Side-chain swaps in a minibinder against a DUF86 domain-containing protein

The starting design is a helical minibinder of 93 residues, modelled against a DUF86 domain-containing protein from Nostocales. The target sequence may represent one domain of that protein. All structures and binding effects described here come from computation, and none has been measured in a laboratory.

Target sequence: MNSNVSTEEIVIILAGVEQTLRLIQATPEYRRLQASKYFTTSNDLVLNDAIQSIFEVLDGIEQVQIGLILPSE

Starting design: SKLSKSEVRELKKLAYGTYLQPKLIYKIMKRNGYSEEELEEAKEEIEEKKEALKKLMKESFGPEAELDFEEFDEELESYGGNFVEFYYSYFKN

Co-folded model of the target and the binder:
């Protein structure tokens, strides 16, 4: 968690967080909670919004990796 | 409830991805010379995650979603501890 963590390791850890959230989202218990009329959040956020945010960050990391591999290099 | 083979496979992938996290964190900690006490705590987190996932999969998705951590760990070890190569082989392809 200092200079000895690679980009690929960061990606794997973040992907693991996303996979955990997707697993929770798939459970019947979570589906029941989110479907409840009592389920409310600021800005109508649901678990999928957190999943999407992590996915977009992972995509951003990928864009950095692509950007570092320039054709002129 | 009857999950398709494809749905079961996908759920297992999510669970194994969840399990891979603390294993990789342990490897990073060991590489960075963390204390024996800290490494032991990290090992305990791996075991806690394994037991939590066993319970979650059984209770949420039934016996067809049962995990085989021995098989998963053997496959990971077949990559010689290369978590990156394993991850891309197992989860991305």
């Amino acid at each position: 968690m200092n200079s000895n963590v690679s980009t690929e390791e960061i990606v794997i850890i973040l992907a693991g967080v996303e996979q955990t959230l997707r697993l929770i989202q798939a459970t019947p218990e979570y589906r029941r909670l989110q479907a409840s009329k009592y389920f409310t959040t600021s800005n109508d956020l649901v678990l999928n919004d957190a999943i999407q945010s992590i996915f977009e960050v992972l995509d951003g990391i990928e864009q950095v990796q692509i950007g570092l591999i320039l054709p002129s290099e | 409830s009857k999950l398709s083979k494809s749905e079961v496979r996908e759920l297992k992938k999510l669970a194994y991805g969840t399990y891979l996290q603390p294993k990789l964190i342990y490897k990073i900690m060991k590489r960075n010379g963390y204390s024996e006490e800290e490494l032991e705590e990290a090992k305990e987190e791996i075991e806690e995650k394994k037991e939590a996932l066993k319970k979650l999969m059984k209770e949420s998705f039934g016996p067809e979603a049962e995990l085989d951590f021995e098989e998963f760990d053997e496959e990971l070890e077949s990559y010689g501890g290369n978590f990156v190569e394993f991850y891309y082989s197992y989860f991305k392809n």

The binder lays its first helix along a target helix that runs through Glu9, Ile12, Ile13, Gly16, Thr20 and Leu23. Binder residues Leu14, Thr18, Gln21, Leu24 and Ile28 line this face, while Arg31 and Asn32 reach the loop near the target's N terminus. At the other end of the site, Leu56, Ser60 and Phe61 of the binder's second helix gather around the target's Leu23, Ala26 and Thr27. Val84 and Tyr87, on the binder's fourth helix, flank the target's Ile12. Each trial makes one swap in the working design, meaning the most favorably predicted sequence up to that point, and is judged against it.

Trial 1. With Tyr87 to Val, the binder is predicted to grip the target far worse. Tyr87 extends from the fourth helix to rest against the target's Ile12, whereas the valine variant cannot be placed on the target with any confidence. Its contacts are therefore unknown. A plausible reading is that the short valine cannot cover the nonpolar surface that the ring reaches, although the ring may also support the binder's own fold. Tyr87 stays.

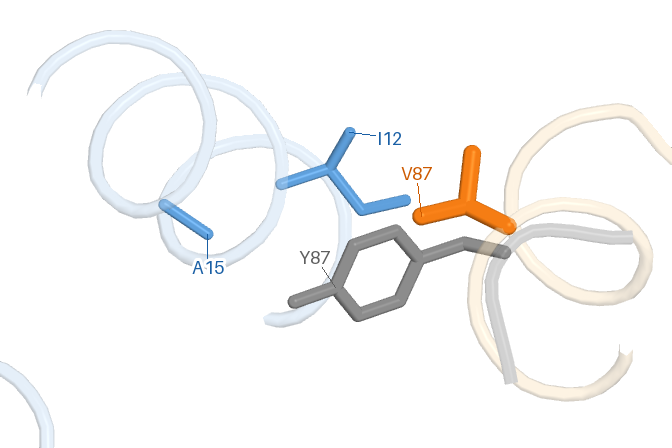
Tyr87 to Val, overlaid on the earlier design's pose near target Ile12 and Ala15, with the old side chain in gray, the new one in orange and target residues in blue. Dashes in these pictures mark polar contacts in a single prediction; the text counts only contacts that most of the models share.

Trial 2. In the model, Leu56 to Ile appears to be neutral for binding. Leucine at this second-helix position lies against the target's Leu23 and Thr27, and isoleucine only grazes them. Elsewhere, the binder's Ile25 comes into contact with the target's Ile13. Either that gain offsets the looser fit, or close packing at position 56 matters little. The swap is not carried forward.

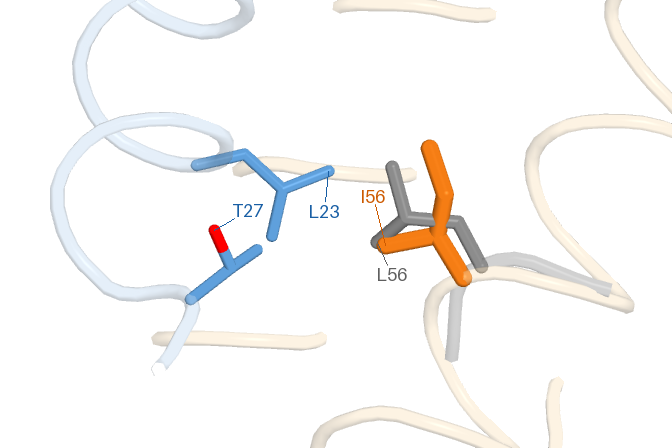
Leu56 to Ile, shown with target Leu23 and Thr27.

Trial 3. With Ser60 to Ile in place, the binder is expected to underperform the working design. The small serine, on the second helix, sits against the target's Thr27, while isoleucine meets Pro28 instead. This edge of the site may suit a small or polar side chain better than a bulky, branched one, with the new contact a poor substitute for the old. Ser60 is retained.

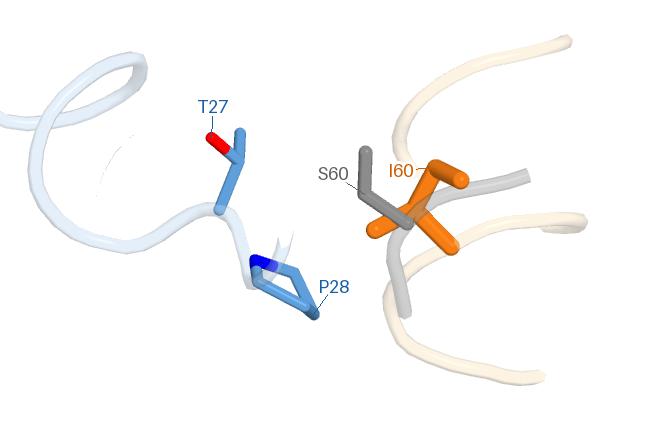
Ser60 to Ile, shown with target Thr27 and Pro28.

Trial 4. In the Asn32 to Leu variant, predicted recognition of the target is intact. Asparagine, on the first helix, rests against Asn4 in the target's N-terminal loop, whereas leucine merely brushes Ser3. The binder's Ile25 again picks up the target's Ile13. The asparagine contact thus seems dispensable, and a nonpolar replacement offers no evident advantage beside this polar loop. The working design is unchanged.

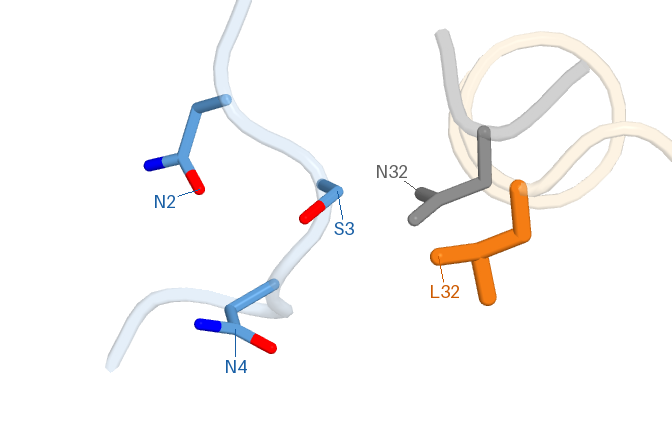
Asn32 to Leu, shown with target Asn2, Ser3 and Asn4.

Trial 5. Here Phe61 to Leu sharply lowers predicted binding. From the second helix, the phenylalanine ring spans the target's Leu23, Ala26 and Thr27. Leucine keeps only glancing contact with Leu23 and Ala26, and the binder's Gln21 also loses touch with the target's Ile13. Since both side chains are hydrophobic, the difference probably lies in size and shape, with the broad ring covering a patch that leucine cannot fill. Phe61 stays.

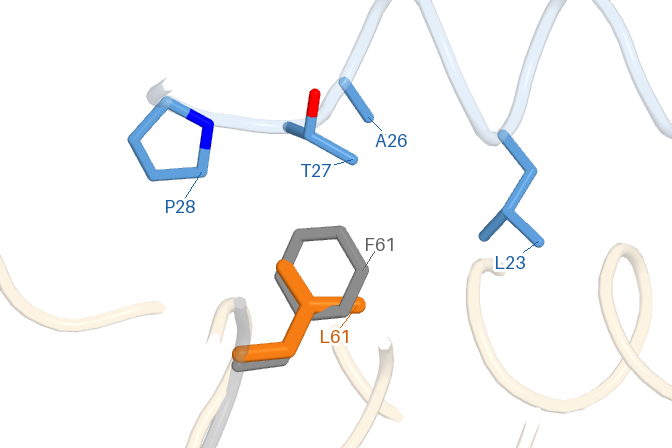
Phe61 to Leu, shown with target Leu23, Ala26, Thr27 and Pro28.

Trial 6. The Leu24 to Met variant's modelled grip on the target is looser than before. Both side chains reach from the first helix to the target's Glu9, Ile12 and Ile13, so the contacts alone do not explain the decline. Methionine is more flexible and may pay a greater cost to settle against the isoleucines, or it may simply fit them less snugly. Leu24 is retained.

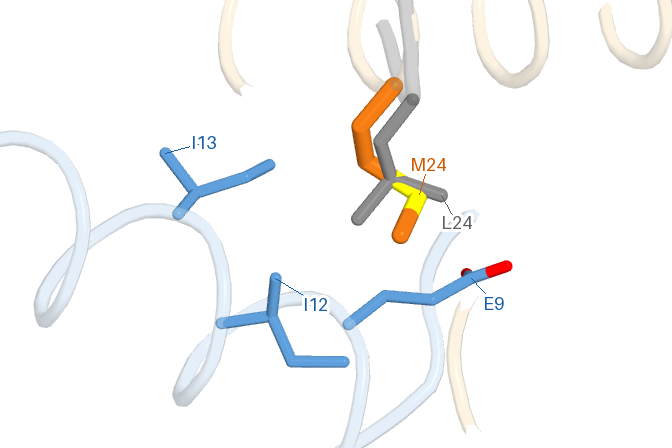
Leu24 to Met, shown with target Glu9, Ile12 and Ile13.

Trial 7. With Leu14 to Ile, the binder is computed to grip the target worse. Isoleucine keeps the neighbors that leucine has at this first-helix position, the target's Gln19, Arg22 and Leu23, and the binder's Glu10 even gains a salt bridge to Arg22. These contacts do not account for the loss. One possibility is that isoleucine, which branches right beside the backbone, sits less comfortably in the helix or presents the wrong shape to the target. The swap is dropped.

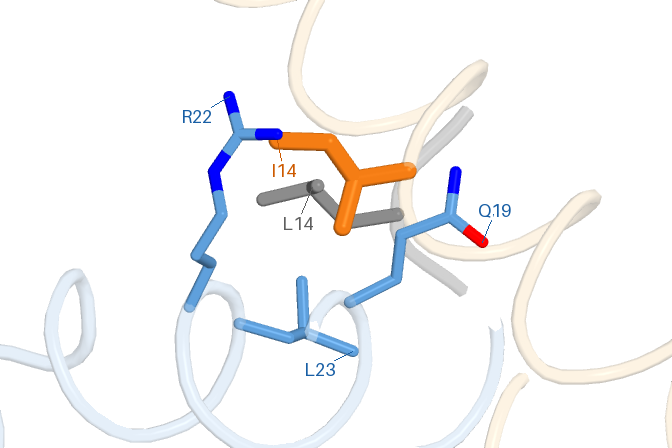
Leu14 to Ile, shown with target Gln19, Arg22 and Leu23.

Trial 8. Leu14 to Met appears to leave predicted binding about where it is. Methionine also lies against the target's Gln19, Arg22 and Leu23, although the binder's Gln21 slips away from the target's Ile13. Taken with trial 7, this suggests that position 14 accepts a nonpolar side chain that is unbranched next to the backbone, as leucine and methionine both are. With nothing gained, Leu14 stays.

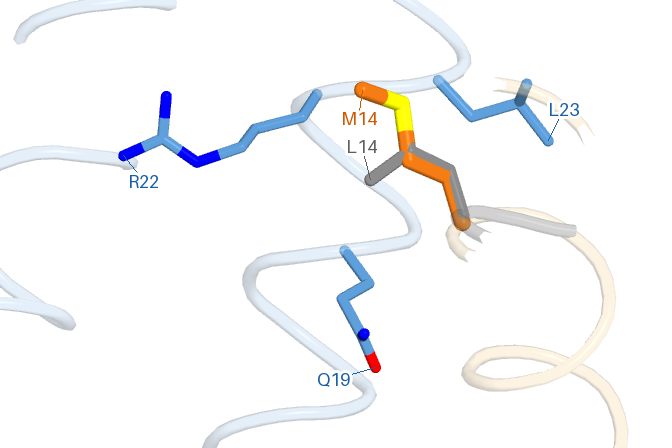
Leu14 to Met, shown with target Gln19, Arg22 and Leu23.

Trial 9. With Asn32 to Gln in place, the binder is predicted to outbind the working design. Glutamine is longer by one methylene group, and it exchanges the contact with the target's Asn4 for a hydrogen bond to the backbone of Ser3. Other binder residues also gain: Arg31 meets Ser3, Ile25 meets Ile13, and Thr18 bonds to the backbone of the target's Thr20. A longer polar side chain may suit the loop, where backbone groups are available for bonding, but the benefit could be spread across these adjustments. Gln32 enters the working design.

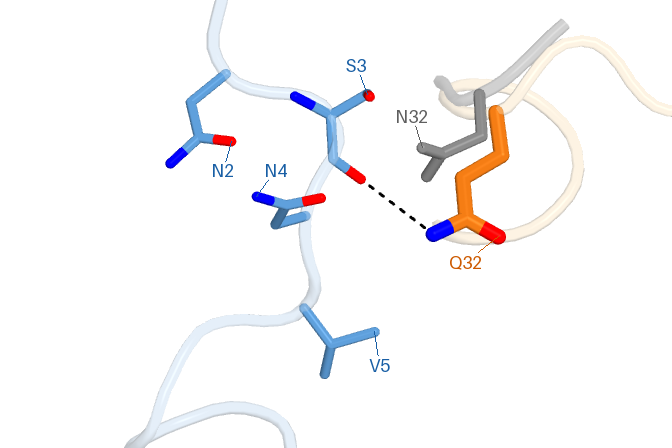
Asn32 to Gln, shown with target Asn2, Ser3, Asn4 and Val5.

Trial 10. In the Arg31 to Met variant, modelled recognition of the target is much poorer. This first-helix arginine forms a salt bridge with the target's Glu9, donates a hydrogen bond to the backbone of Asn4 and leans on Ser3. Methionine gives up all of these and only skims Asn2. The binder's Thr18 also loses its backbone bond to Thr20, while Gln21 gains contact with the target's Gly16. The likely cause is removal of the charged guanidinium group, which engages the target's helix and loop together. Arg31 is retained.

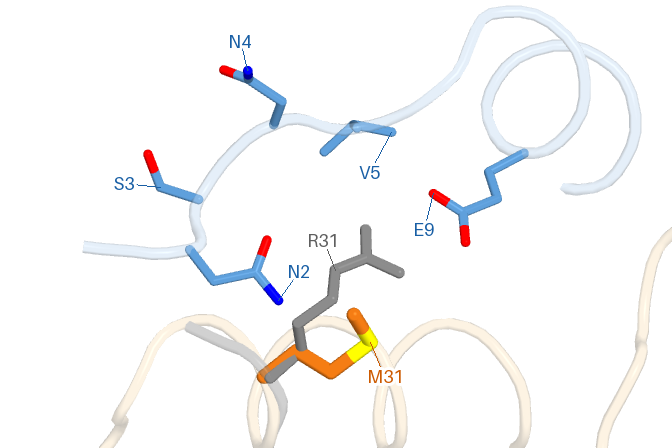
Arg31 to Met, shown with target Asn2, Ser3, Asn4, Val5 and Glu9.

Trial 11. Here Phe61 to Val greatly lowers computed binding. Valine makes no lasting contact with the target, abandoning the Leu23, Ala26 and Thr27 patch that the ring covers. The binder's neighboring Ser60 comes away from Thr27, and Thr18 loses its bond to the backbone of the target's Thr20. Both smaller aliphatic residues tried here fare badly, which supports the inference that this end of the interface depends on a large ring. Phe61 again stays.

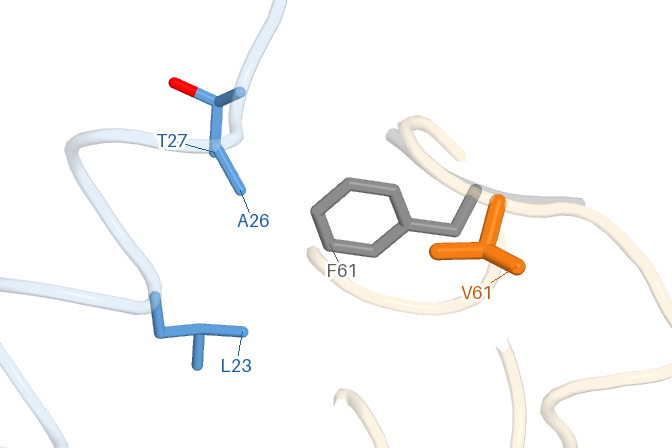
Phe61 to Val, shown with target Leu23, Ala26 and Thr27.

Trial 12. The Gln32 to Arg variant's predicted grip is no tighter or looser than before. Arginine loses the hydrogen bond to the backbone of the target's Ser3 and only lightly touches Asn4 and Val5. At the far end of the site, the binder's Ser60 gains a hydrogen bond to the target's Glu29, which may compensate. The Ser3 bond therefore does not seem essential, and the advantage over asparagine may belong to long polar side chains more generally. Gln32 remains.

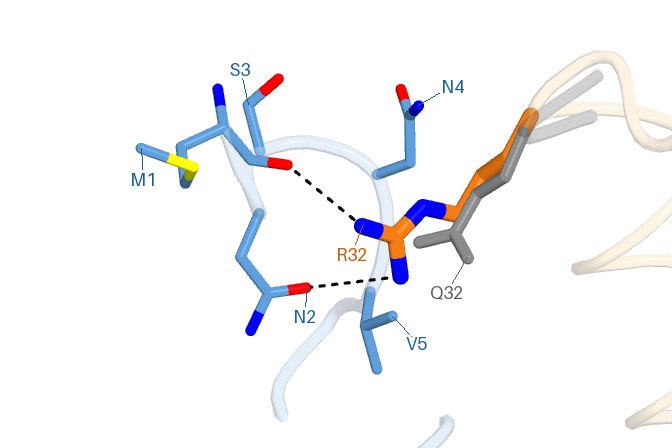
Gln32 to Arg, shown with target Met1, Asn2, Ser3, Asn4 and Val5.

Trial 13. With Lys49 to Ile, the binder is expected to grip the target better. Neither side chain at this second-helix position is in sustained contact with the target. Elsewhere, the binder's Gln21 gains the target's Gly16 and Thr18 loses its backbone bond to Thr20, but the same shifts accompany the large decline in trial 10, so they do not explain the gain. Isoleucine might act indirectly, by firming up the packing among the binder's own helices. Ile49 is carried forward.

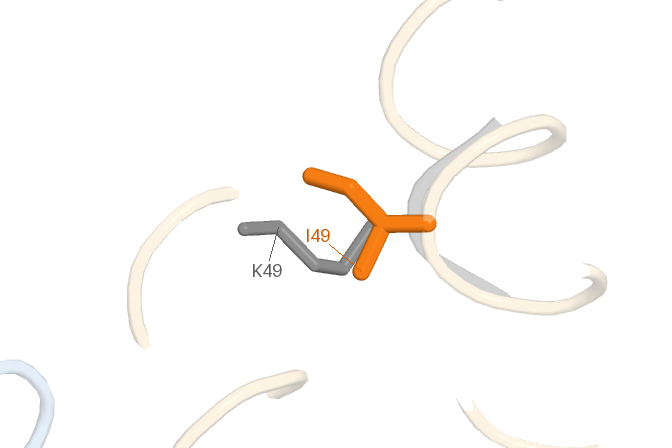
Lys49 to Ile, with no target residue near enough to be drawn.

Trial 14. In the calculation, Ile25 to Lys appears to compromise binding. In the working design, this first-helix isoleucine lies against the target's Ile13, whereas lysine finds no consistent partner on the target. The loss is plausibly that of a hydrophobic pairing, since a charged, flexible side chain tends to favor solvent over a nonpolar surface. Ile25 is retained.

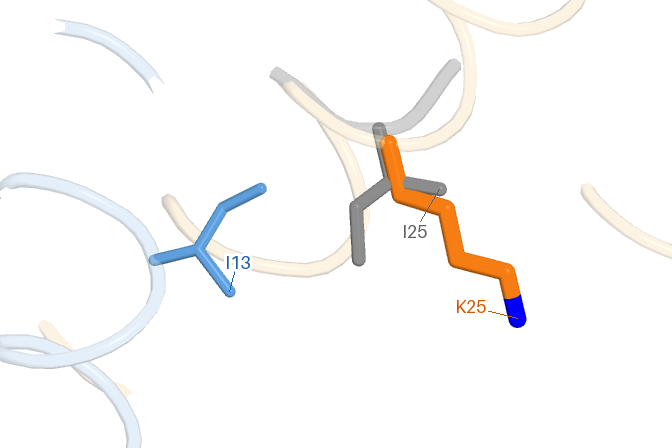
Ile25 to Lys, shown with target Ile13.

Trial 15. With Val84 to Lys in place, the binder is modelled as underperforming the working design. Valine on the fourth helix rests against the target's Glu8, and lysine keeps that contact while adding a salt bridge to the same residue. The contacts alone would not suggest a decline. An exposed salt bridge often contributes little because both charges must shed water, and a compact nonpolar residue may better suit a position close to the target's Ile12. Val84 stays.

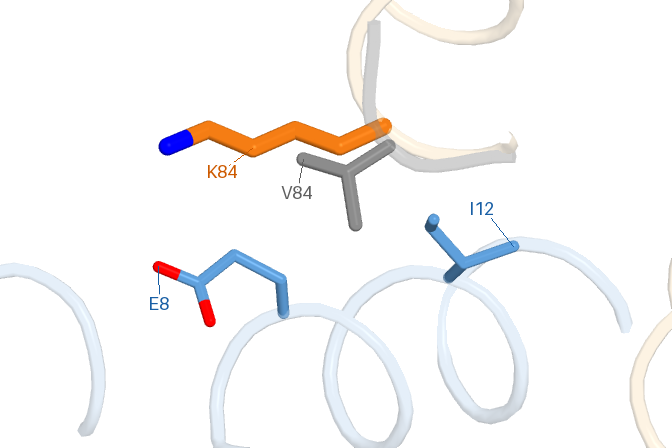
Val84 to Lys, shown with target Glu8 and Ile12.

Trial 16. In the Gln21 to Trp variant, predicted recognition of the target is better. Glutamine, midway along the first helix's binding face, touches the target's Ile13 and Gly16. Tryptophan keeps both, extends to Val17, and makes hydrogen bonds to the backbone of Gly16 and to Thr20. Because glycine has no side chain, it leaves a hollow on the target helix. The flat indole probably fills that hollow while its ring NH supplies a hydrogen-bond donor. Trp21 joins the working design.

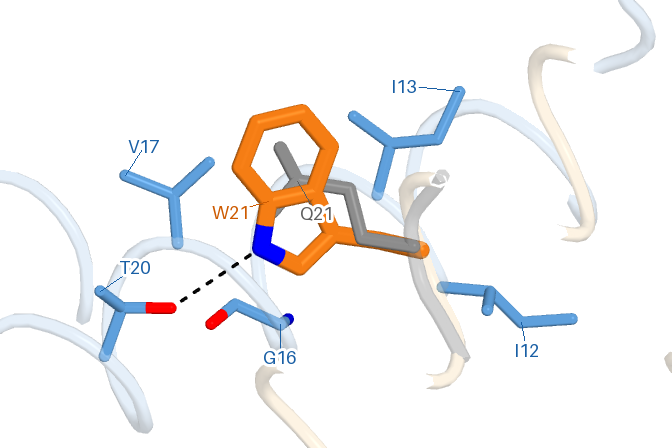
Gln21 to Trp, shown with target Ile12, Ile13, Gly16, Val17 and Thr20.

The best design overall carries Asn32 to Gln, Lys49 to Ile and Gln21 to Trp. It is predicted to bind far better than the starting design, and its interface is modelled with confidence. In this complex the binder's Tyr87 also reaches the target's Ala15, and Phe91 meets the target's Gln19. Gln32 is no longer among the clear contacts, a further reason not to overrate its hydrogen bond.

Final design: SKLSKSEVRELKKLAYGTYLWPKLIYKIMKRQGYSEEELEEAKEEIEEIKEALKKLMKESFGPEAELDFEEFDEELESYGGNFVEFYYSYFKN

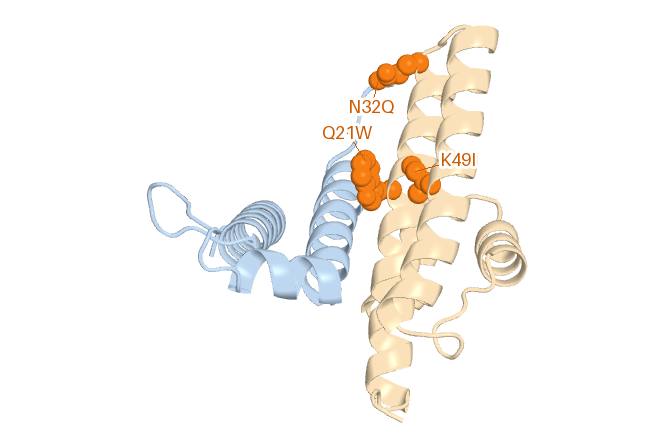
The whole final complex, with the target in pale blue, the binder in pale orange and the side chains that differ from the start as orange spheres.

For this target, the predictions favor a binder that covers the helix with well-fitted nonpolar side chains and meets the N-terminal loop with polar ones. The positions most sensitive to replacement are Phe61, whose ring spans the target's Leu23, Ala26 and Thr27; Tyr87, whose ring lies over the target's Ile12; and Arg31, which engages the target's Glu9 and the backbone of Asn4. Between the two ends, tryptophan is favored at binder position 21, over the target's Gly16, with Leu24 and Ile25 alongside at the target's Ile13. Binder position 14 takes leucine or methionine, 56 leucine or isoleucine, and 32 glutamine or arginine. Serine is preferred to isoleucine at 60, and isoleucine to lysine at 49, away from the interface.

The predictions argue against shrinking the rings at 61 and 87, replacing Arg31 with a nonpolar residue, and placing isoleucine at 14, methionine at 24 or lysine at 25 or 84. An added salt bridge is not in itself a sign of improvement here, since the variants that gain one to the target's Glu8 or Arg22 are both predicted to bind less well.